User: A target arginine, ringed by aromatic side chains from a 77-residue minibinder, stands out in this site on the DUF4168 domain-containing protein from Salibacter.

Target: MIVPKKTLGTLFVSLLVAGTSYGQLDRQHQQQRQQQQQQQQKRMQMPQQRQAPDIDVSDAEFAKFADAFQEVQSINGEAQEDMKGVIQENGMKTKRFTQIQKAKRNPQQSANVTPAEKKKMTKINGELKSVRKDAEKEMRAKIEEVGLTPKRYQEIMMAVRQDPEMQQKLKSMMISEG

Starting binder: DDDLEELVRFQLLIVLNAIDEADDDDDDDDDDDDARFWAFVNINIAYFIVSFSGNPELARIVDKVFRLFLSAASRRR

Predicted structure:
Amino acid sequence: MIVPKKTLGTLFVSLLVAGTSYGQLDRQHQQQRQQQQQQQQKRMQMPQQRQAPDIDVSDAEFAKFADAFQEVQSINGEAQEDMKGVIQENGMKTKRFTQIQKAKRNPQQSANVTPAEKKKMTKINGELKSVRKDAEKEMRAKIEEVGLTPKRYQEIMMAVRQDPEMQQKLKSMMISEG
Amino acid sequence: DDDLEELVRFQLLIVLNAIDEADDDDDDDDDDDDARFWAFVNINIAYFIVSFSGNPELARIVDKVFRLFLSAASRRR
């Protein structure tokens, strides 16, 4: 049994950054999405909503996607470890780095960033960009290695995100590996 | 479980930071499209990690970031 406690409350404090802008920025999409969410019921009956990202993905192509998806997940995990190493090698705790980055997006929170820390953040962010770029290159290579273009990978990912049946299929294929 | 949560939050922070940096770049249609593609990939990495773990509170956080990404993409187009 998992008992969510004060730890979850601490995590939700970071939502203040997106609170108001979330409402405003999402409103344009949400107005269309609200009509599209009415369409959610209508999707079972209306053919129009079935053409947007509804793509035919064969079992063979989906297997290619699942293989690439697993490699992308693995590359990301390695990249995250590298990024944490970059932060630590530059003499900053990961928690402090996170605090400073969150303060950039939430002016109500002061991080009291020192001039020395600003210099570290510039260097860290430059190195993190390099780690991210290298990981993206590896991900692209793995996607293409299985025979998918990056665009096709993205199309299938969108379909999977919107279709619980495809999500279950992906999950079951990953479990057979494990 | 706490390791998974830390991983997801760090992923989302890095994605949000990369999106802010791409918005500040004043060059290049191709680099913007590439950055948006990889931000999309990275957000969905976090989404599926959380979905497979069954943590609905983290899933809500990831979903909010995804919607912010869509809003930013719509504004730049």
């Amino acid at each position: 049994m998992i008992v969510p406690k004060k730890t979850l409350g601490t995590l939700f404090v970071s939502l203040l950054v997106a609170g108001t802008s979330y409402g405003q920025l999402d409103r344009q999409h949400q107005q269309q999405r609200q009509q599209q969410q009415q369409q959610q019921q209508k999707r079972m009956q209306m053919p129009q909503q079935r053409q947007a990202p509804d793509i035919d993905v064969s079992d063979a192509e989906f297997a290619k996607f699942a293989d690439a998806f697993q490699e992308v997940q693995s590359i990301n995990g390695e990249a995250q470890e590298d990024m944490k190493g970059v932060i630590q090698e530059n003499g900053m705790k990961t928690k402090r780095f996170t605090q400073i980055q969150k303060a950039k997006r939430n002016p109500q929170q002061s991080a009291n960033v020192t001039p020395a820390e600003k210099k570290k953040m510039t260097k860290i962010n430059g190195e993190l960009k390099s780690v991210r770029k290298d990981a993206e290159k590896e991900m692209r290579a793995k996607i293409e290695e299985v025979g998918l273009t990056p665009k096709r990978y993205q199309e299938i990912m969108m379909a999977v995100r919107q279709d619980p049946e495809m999500q279950q299929k992906l999950k079951s294929m990953m479990i057979s590996e494990g | 479980d706490d390791d998974l949560e830390e991983l997801v939050r760090f992923q989302l922070l890095i994605v949000l930071n990369a999106i802010d940096e791409a918005d500040d770049d004043d060059d290049d249609d191709d680099d913007d499209d590439d950055a948006r593609f990889w931000a999309f990939v990275n957000i969905n990495i976090a989404y599926f990690i959380v979905s497979f773990s069954g943590n609905p509170e983290l899933a809500r956080i990831v979903d909010k970031v995804f919607r912010l990404f869509l809003s930013a993409a719509s504004r730049r187009r």

How do they meet?

Model: That arginine, Arg161, meets the binder's second and third helices, while the first runs past target Gln80 and Arg105. Structures and binding outcomes here are all computed rather than measured, with outcomes reflecting how a model scores the interface. Each candidate carries binder mutations and is compared with the baseline, the best design so far.

User: What does D20E/N42Q do?

Model: It is predicted to be neutral, so the baseline stays. Glu20 keeps the salt bridge to target Arg105, and the longer Gln42 hydrogen-bonds to target Asn76, but binder Asn17 loses its bond to target Gln101.

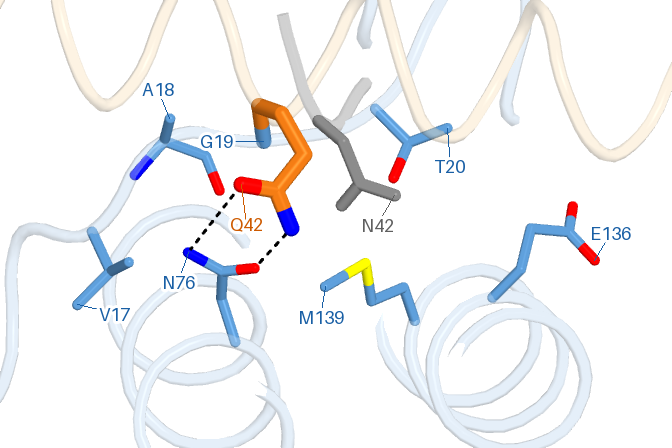
N42Q, old side chain gray and new orange, with target Asn76, Glu136 and Met139 in blue. Here and below, any dashes link polar atoms that lie close in one sampled model; a bond that most other predictions lack is treated as absent in the text.

User: And E21D/N44D/E57L?

Model: This is predicted to be severely damaging. Binder Glu21 pairs with target Arg132, and binder Asn44 hydrogen-bonds to target Arg161. Disturbing these may matter, but the candidate cannot be placed reliably.

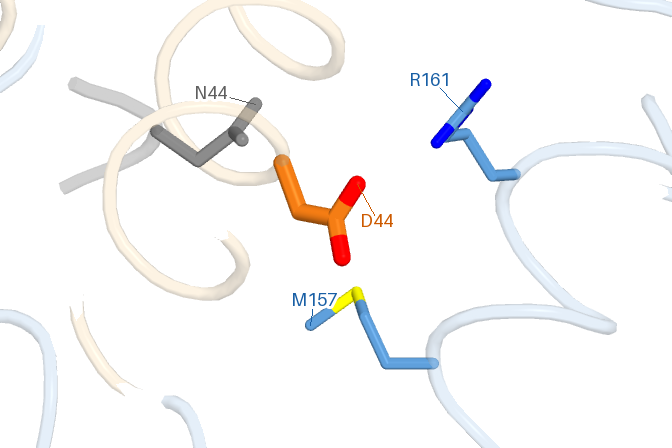
N44D with target Met157 and Arg161.

User: How about R9E/I14A?

Model: It is predicted to be tolerated, without replacing the baseline. Glu9 gains a salt bridge to target Lys102, while Ala14 gives up packing on target Met83. The effects may cancel.

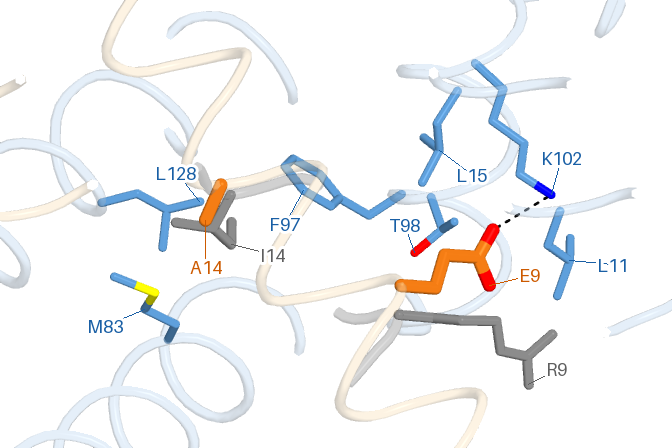
R9E/I14A with target Met83, Thr98 and Lys102.

User: E5L/Y47H?

Model: It underperforms in silico. Binder Glu5 has no stable partner, whereas Tyr47 rests against target Arg161, making the ring change the likelier cause. The new pose is too uncertain to confirm that.

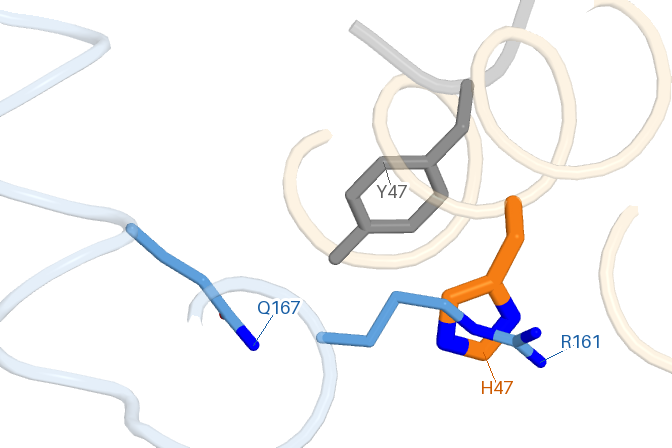
Y47H with target Arg161 and Gln167.

User: What about F37I/Y47V/F48L?

Model: It is inferior by the score. No dependable pose emerges, but smaller aliphatic groups may underfill the spaces the rings occupy, including binder Phe48's place against target Phe69, Met157 and Val160.

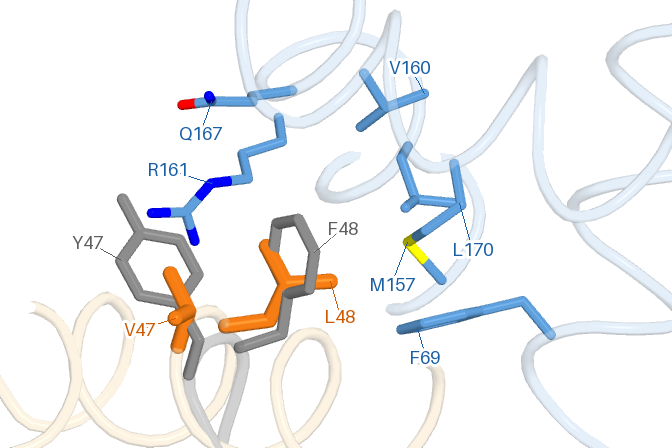
Y47V/F48L with target Phe69, Met157 and Arg161.

User: And D34W/F37S?

Model: The pair is predicted to be deleterious. Trp34 forfeits the salt bridge to target Arg140 without finding a steady partner. Ser37 touches target Glu136, abandoning the ring's packing on target Pro150 and Gln154.

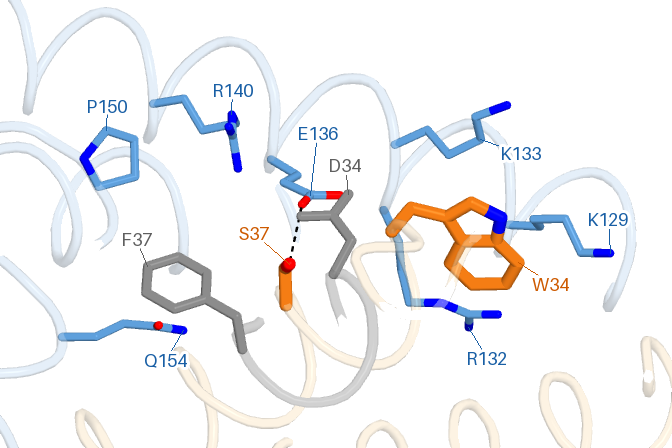
D34W/F37S with target Glu136, Arg140 and Pro150.

User: What does L7Q/F10W/W38Y do?

Model: It outperforms in silico and becomes the baseline. Gln7 lets go of target Gln80, but Trp10 hydrogen-bonds to it and packs against target Phe97. Tyr38 leaves target Arg140 and Ile143 and bonds to target Asn76 and Gln80. Rings bearing polar groups plausibly suit this mix of amides and hydrophobic residues, though no mutation is isolated.

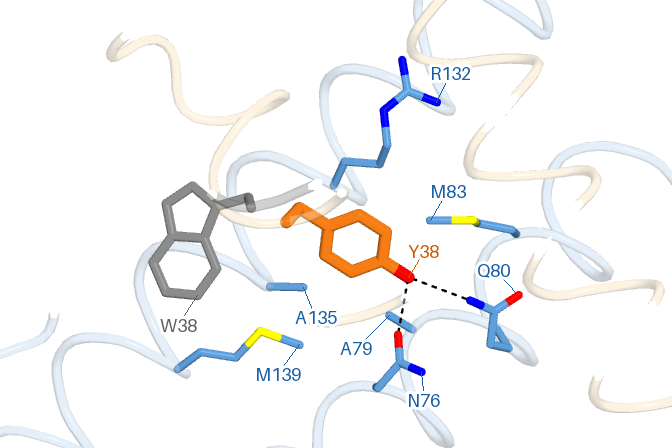
W38Y with target Asn76, Gln80 and Met83.

User: How about V41N/R67D?

Model: This is predicted to be advantageous and is carried forward. Asn41 retains valine's packing on target Val72 and Met139. Asp67 forms a salt bridge with target Arg50, where arginine had no lasting contact, so charge complementarity may contribute.

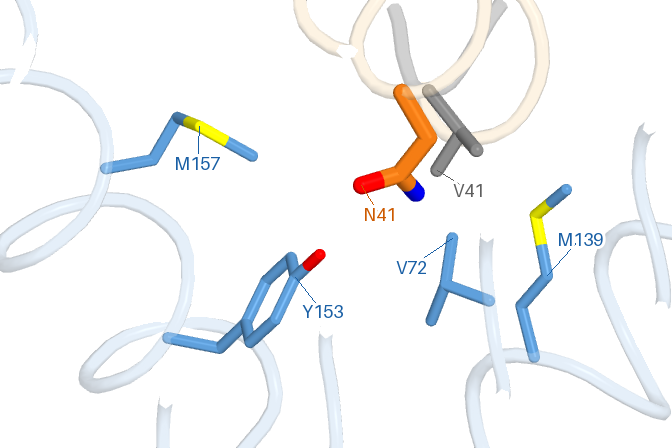
V41N with target Val72 and Met139.

User: I19Y/D20S?

Model: The candidate underperforms in silico. Tyr19 reaches target Leu8, but Ser20 loses aspartate's salt bridge to target Arg105 and hydrogen bond to target Gln101. Since glutamate is tolerated here, the negative charge probably matters.

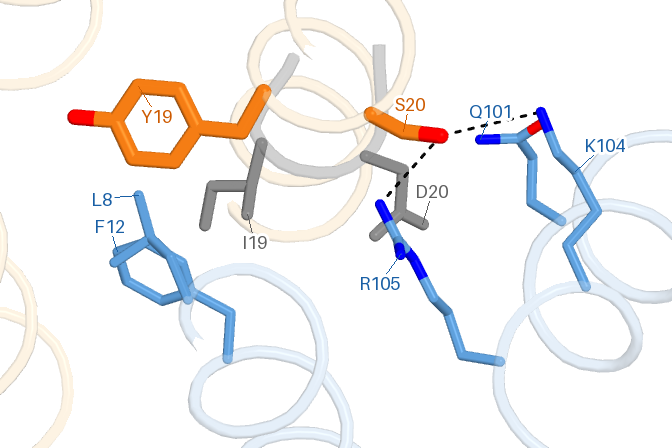
I19Y/D20S with target Leu8, Gln101 and Arg105.

User: And N41M/K64Y?

Model: It is predicted to be damaging. Met41 adds contact with target Tyr153, while binder position 64 stays unengaged. The pose moves and binder Asn44 loses its bond to target Arg161, suggesting methionine is too long here.

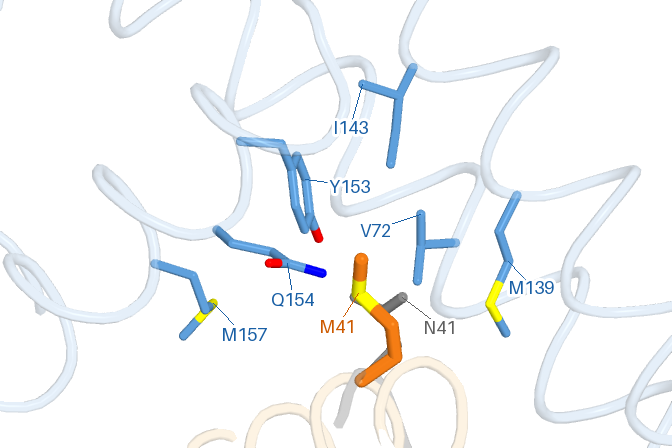
N41M with target Val72, Met139 and Tyr153.

User: What about D32E/R36K/F37Y?

Model: By the score, it is inferior. Glu32 preserves the salt bridge to target Lys129, and Lys36 picks up target Met44. Tyr37, however, loses target Arg140, Ile143, Pro150 and Gln154, perhaps because its hydroxyl fits poorly.

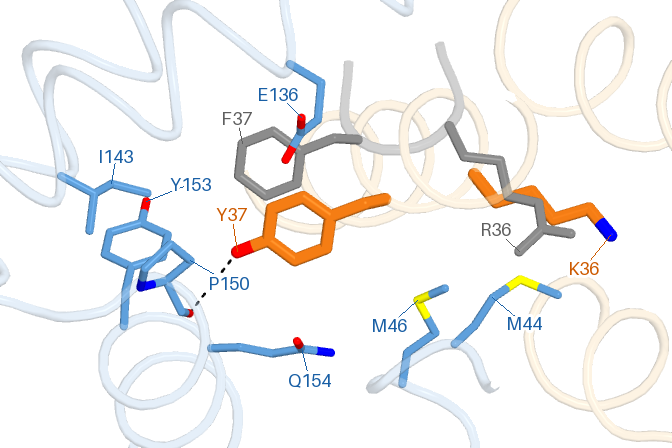
R36K/F37Y with target Met44, Glu136 and Ile143.

User: D34A/Y47F?

Model: This is predicted to be beneficial and becomes the baseline. Ala34 nestles against target Lys133 and Glu136; aspartate only grazed the latter, possibly repelled by it. Phe47 keeps target Arg161 and adds target Gln167. Either mutation could be responsible.

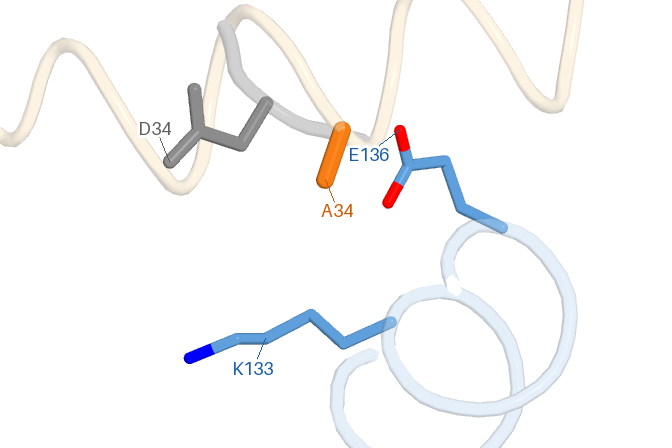
D34A with target Lys133 and Glu136.

User: How about R9E/A39E/I45V?

Model: It is predicted to be deleterious. Glu9 finds no partner this time, and Glu39 merely brushes target Arg132. Val45 keeps target Gln73 but loses target Phe69, Val72 and Asn76, so isoleucine's extra reach seems useful.

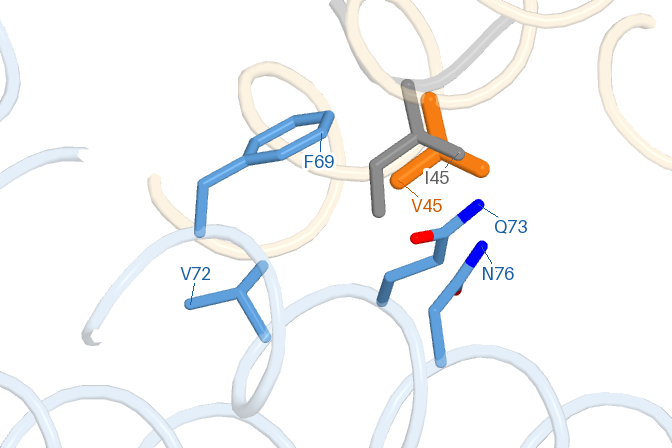
I45V with target Phe69, Val72, Gln73 and Asn76.

User: And I14V/F52V?

Model: The pair is predicted to be neutral, leaving the baseline unchanged. Val14 still meets target Met83. Val52 holds target Lys171 while shedding target Gln167 and Gln168, apparently at little cost.

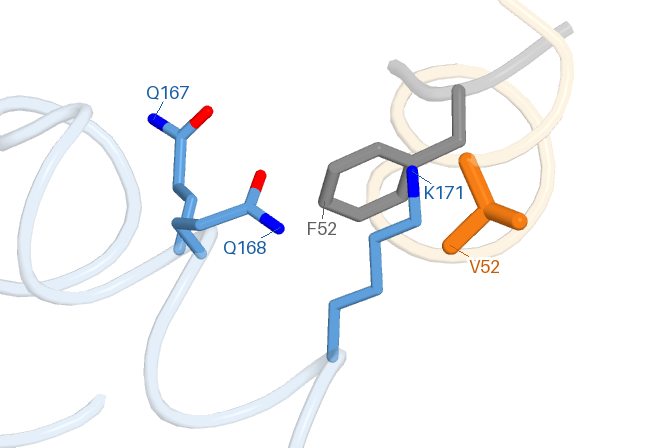
F52V with target Gln167, Gln168 and Lys171.

User: What does Q11Y/N17H/F40T do?

Model: It underperforms badly in silico. Tyr11 leans on target Gln80, and His17 keeps hydrogen bonds to target Asn125 and Arg132, though not Gln101. Thr40 surrenders the ring's packing on target Gln154, Met157 and Met158, plausibly the larger loss.

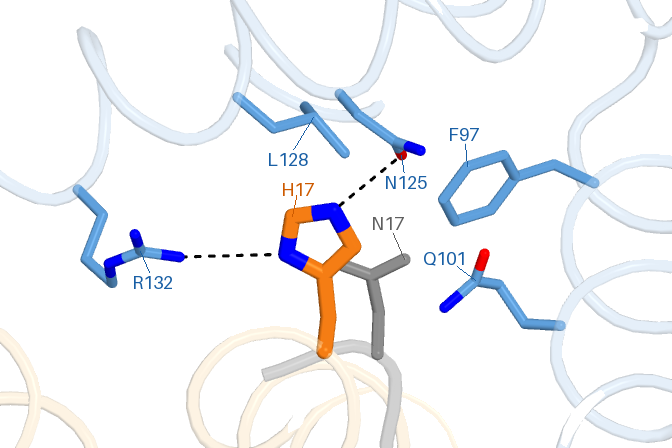
N17H with target Gln101, Asn125 and Arg132.

User: N42W/F52L?

Model: It is far inferior by the score. Trp42 presses against target Asn76, Gln80 and Met83, where asparagine made little contact, and binder Tyr38 loses its hydrogen bonds. Leu52 touches target Lys171 as the tolerated valine does, so crowding by tryptophan is the likelier explanation.

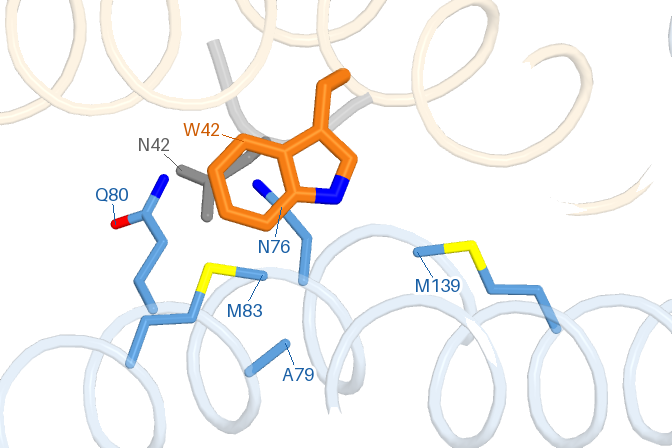
N42W with target Asn76, Gln80 and Met83.

User: What about I14T/A34E/N42K?

Model: This is predicted to be strongly deleterious. Thr14 still touches target Met83, but Glu34 puts negative charge beside target Glu136. Lys42 bonds to target Asn76 while binder Tyr38 again loses its hydrogen bonds. Repulsion and competition may both contribute.

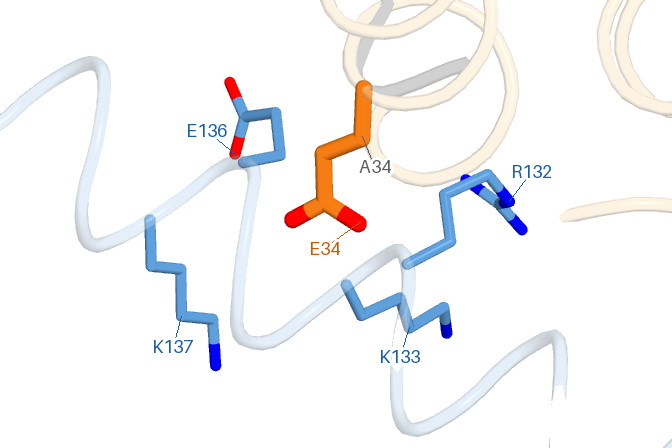
A34E with target Lys133 and Glu136, the old binder laid onto the new pose.

User: Which design comes out best?

Model: The one carrying L7Q/F10W/D34A/W38Y/V41N/Y47F/R67D, which is far superior to the start by the score and has a confidently predicted interface.

Its sequence: DDDLEEQVRWQLLIVLNAIDEADDDDDDDDDDDAARFYAFNNINIAFFIVSFSGNPELARIVDKVFDLFLSAASRRR

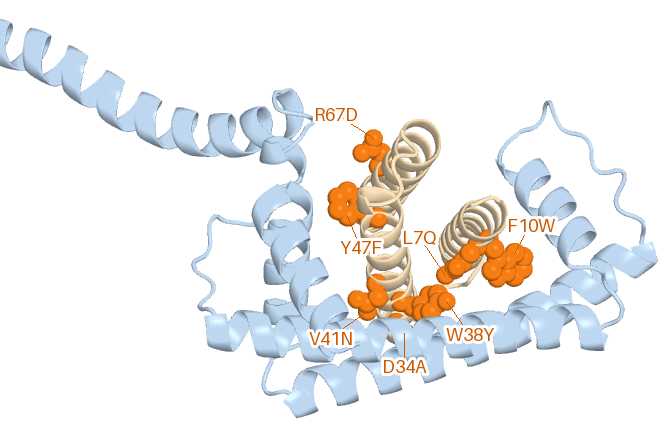
The final complex, target pale blue and binder pale orange, with side chains that differ from the start as orange spheres.

User: What does this target want from a binder?

Model: Because mutations come in groups, individual preferences are inferred. The predictions favor hydrogen-bonding aromatics at binder positions 10 and 38, around target Gln80. They also favor hydrophobic packing: binder Phe37 on target Ile143, Phe40 on target Met157 and Met158, Ile45 and Phe48 on target Phe69, and Phe47 on target Arg161.

Around that core, they favor hydrogen bonds from binder Asn17 and Asn44, acidic residues at 20 and 67 facing target Arg105 and Arg50, and compact side chains at 34 and 41. Binder positions 14 and 52 tolerate valine.

They disfavor shrinking the core's hydrophobic side chains, adding a hydroxyl at binder position 37, placing an acid against target Glu136, and putting tryptophan or lysine at binder position 42, where either may displace Tyr38's hydrogen bonds.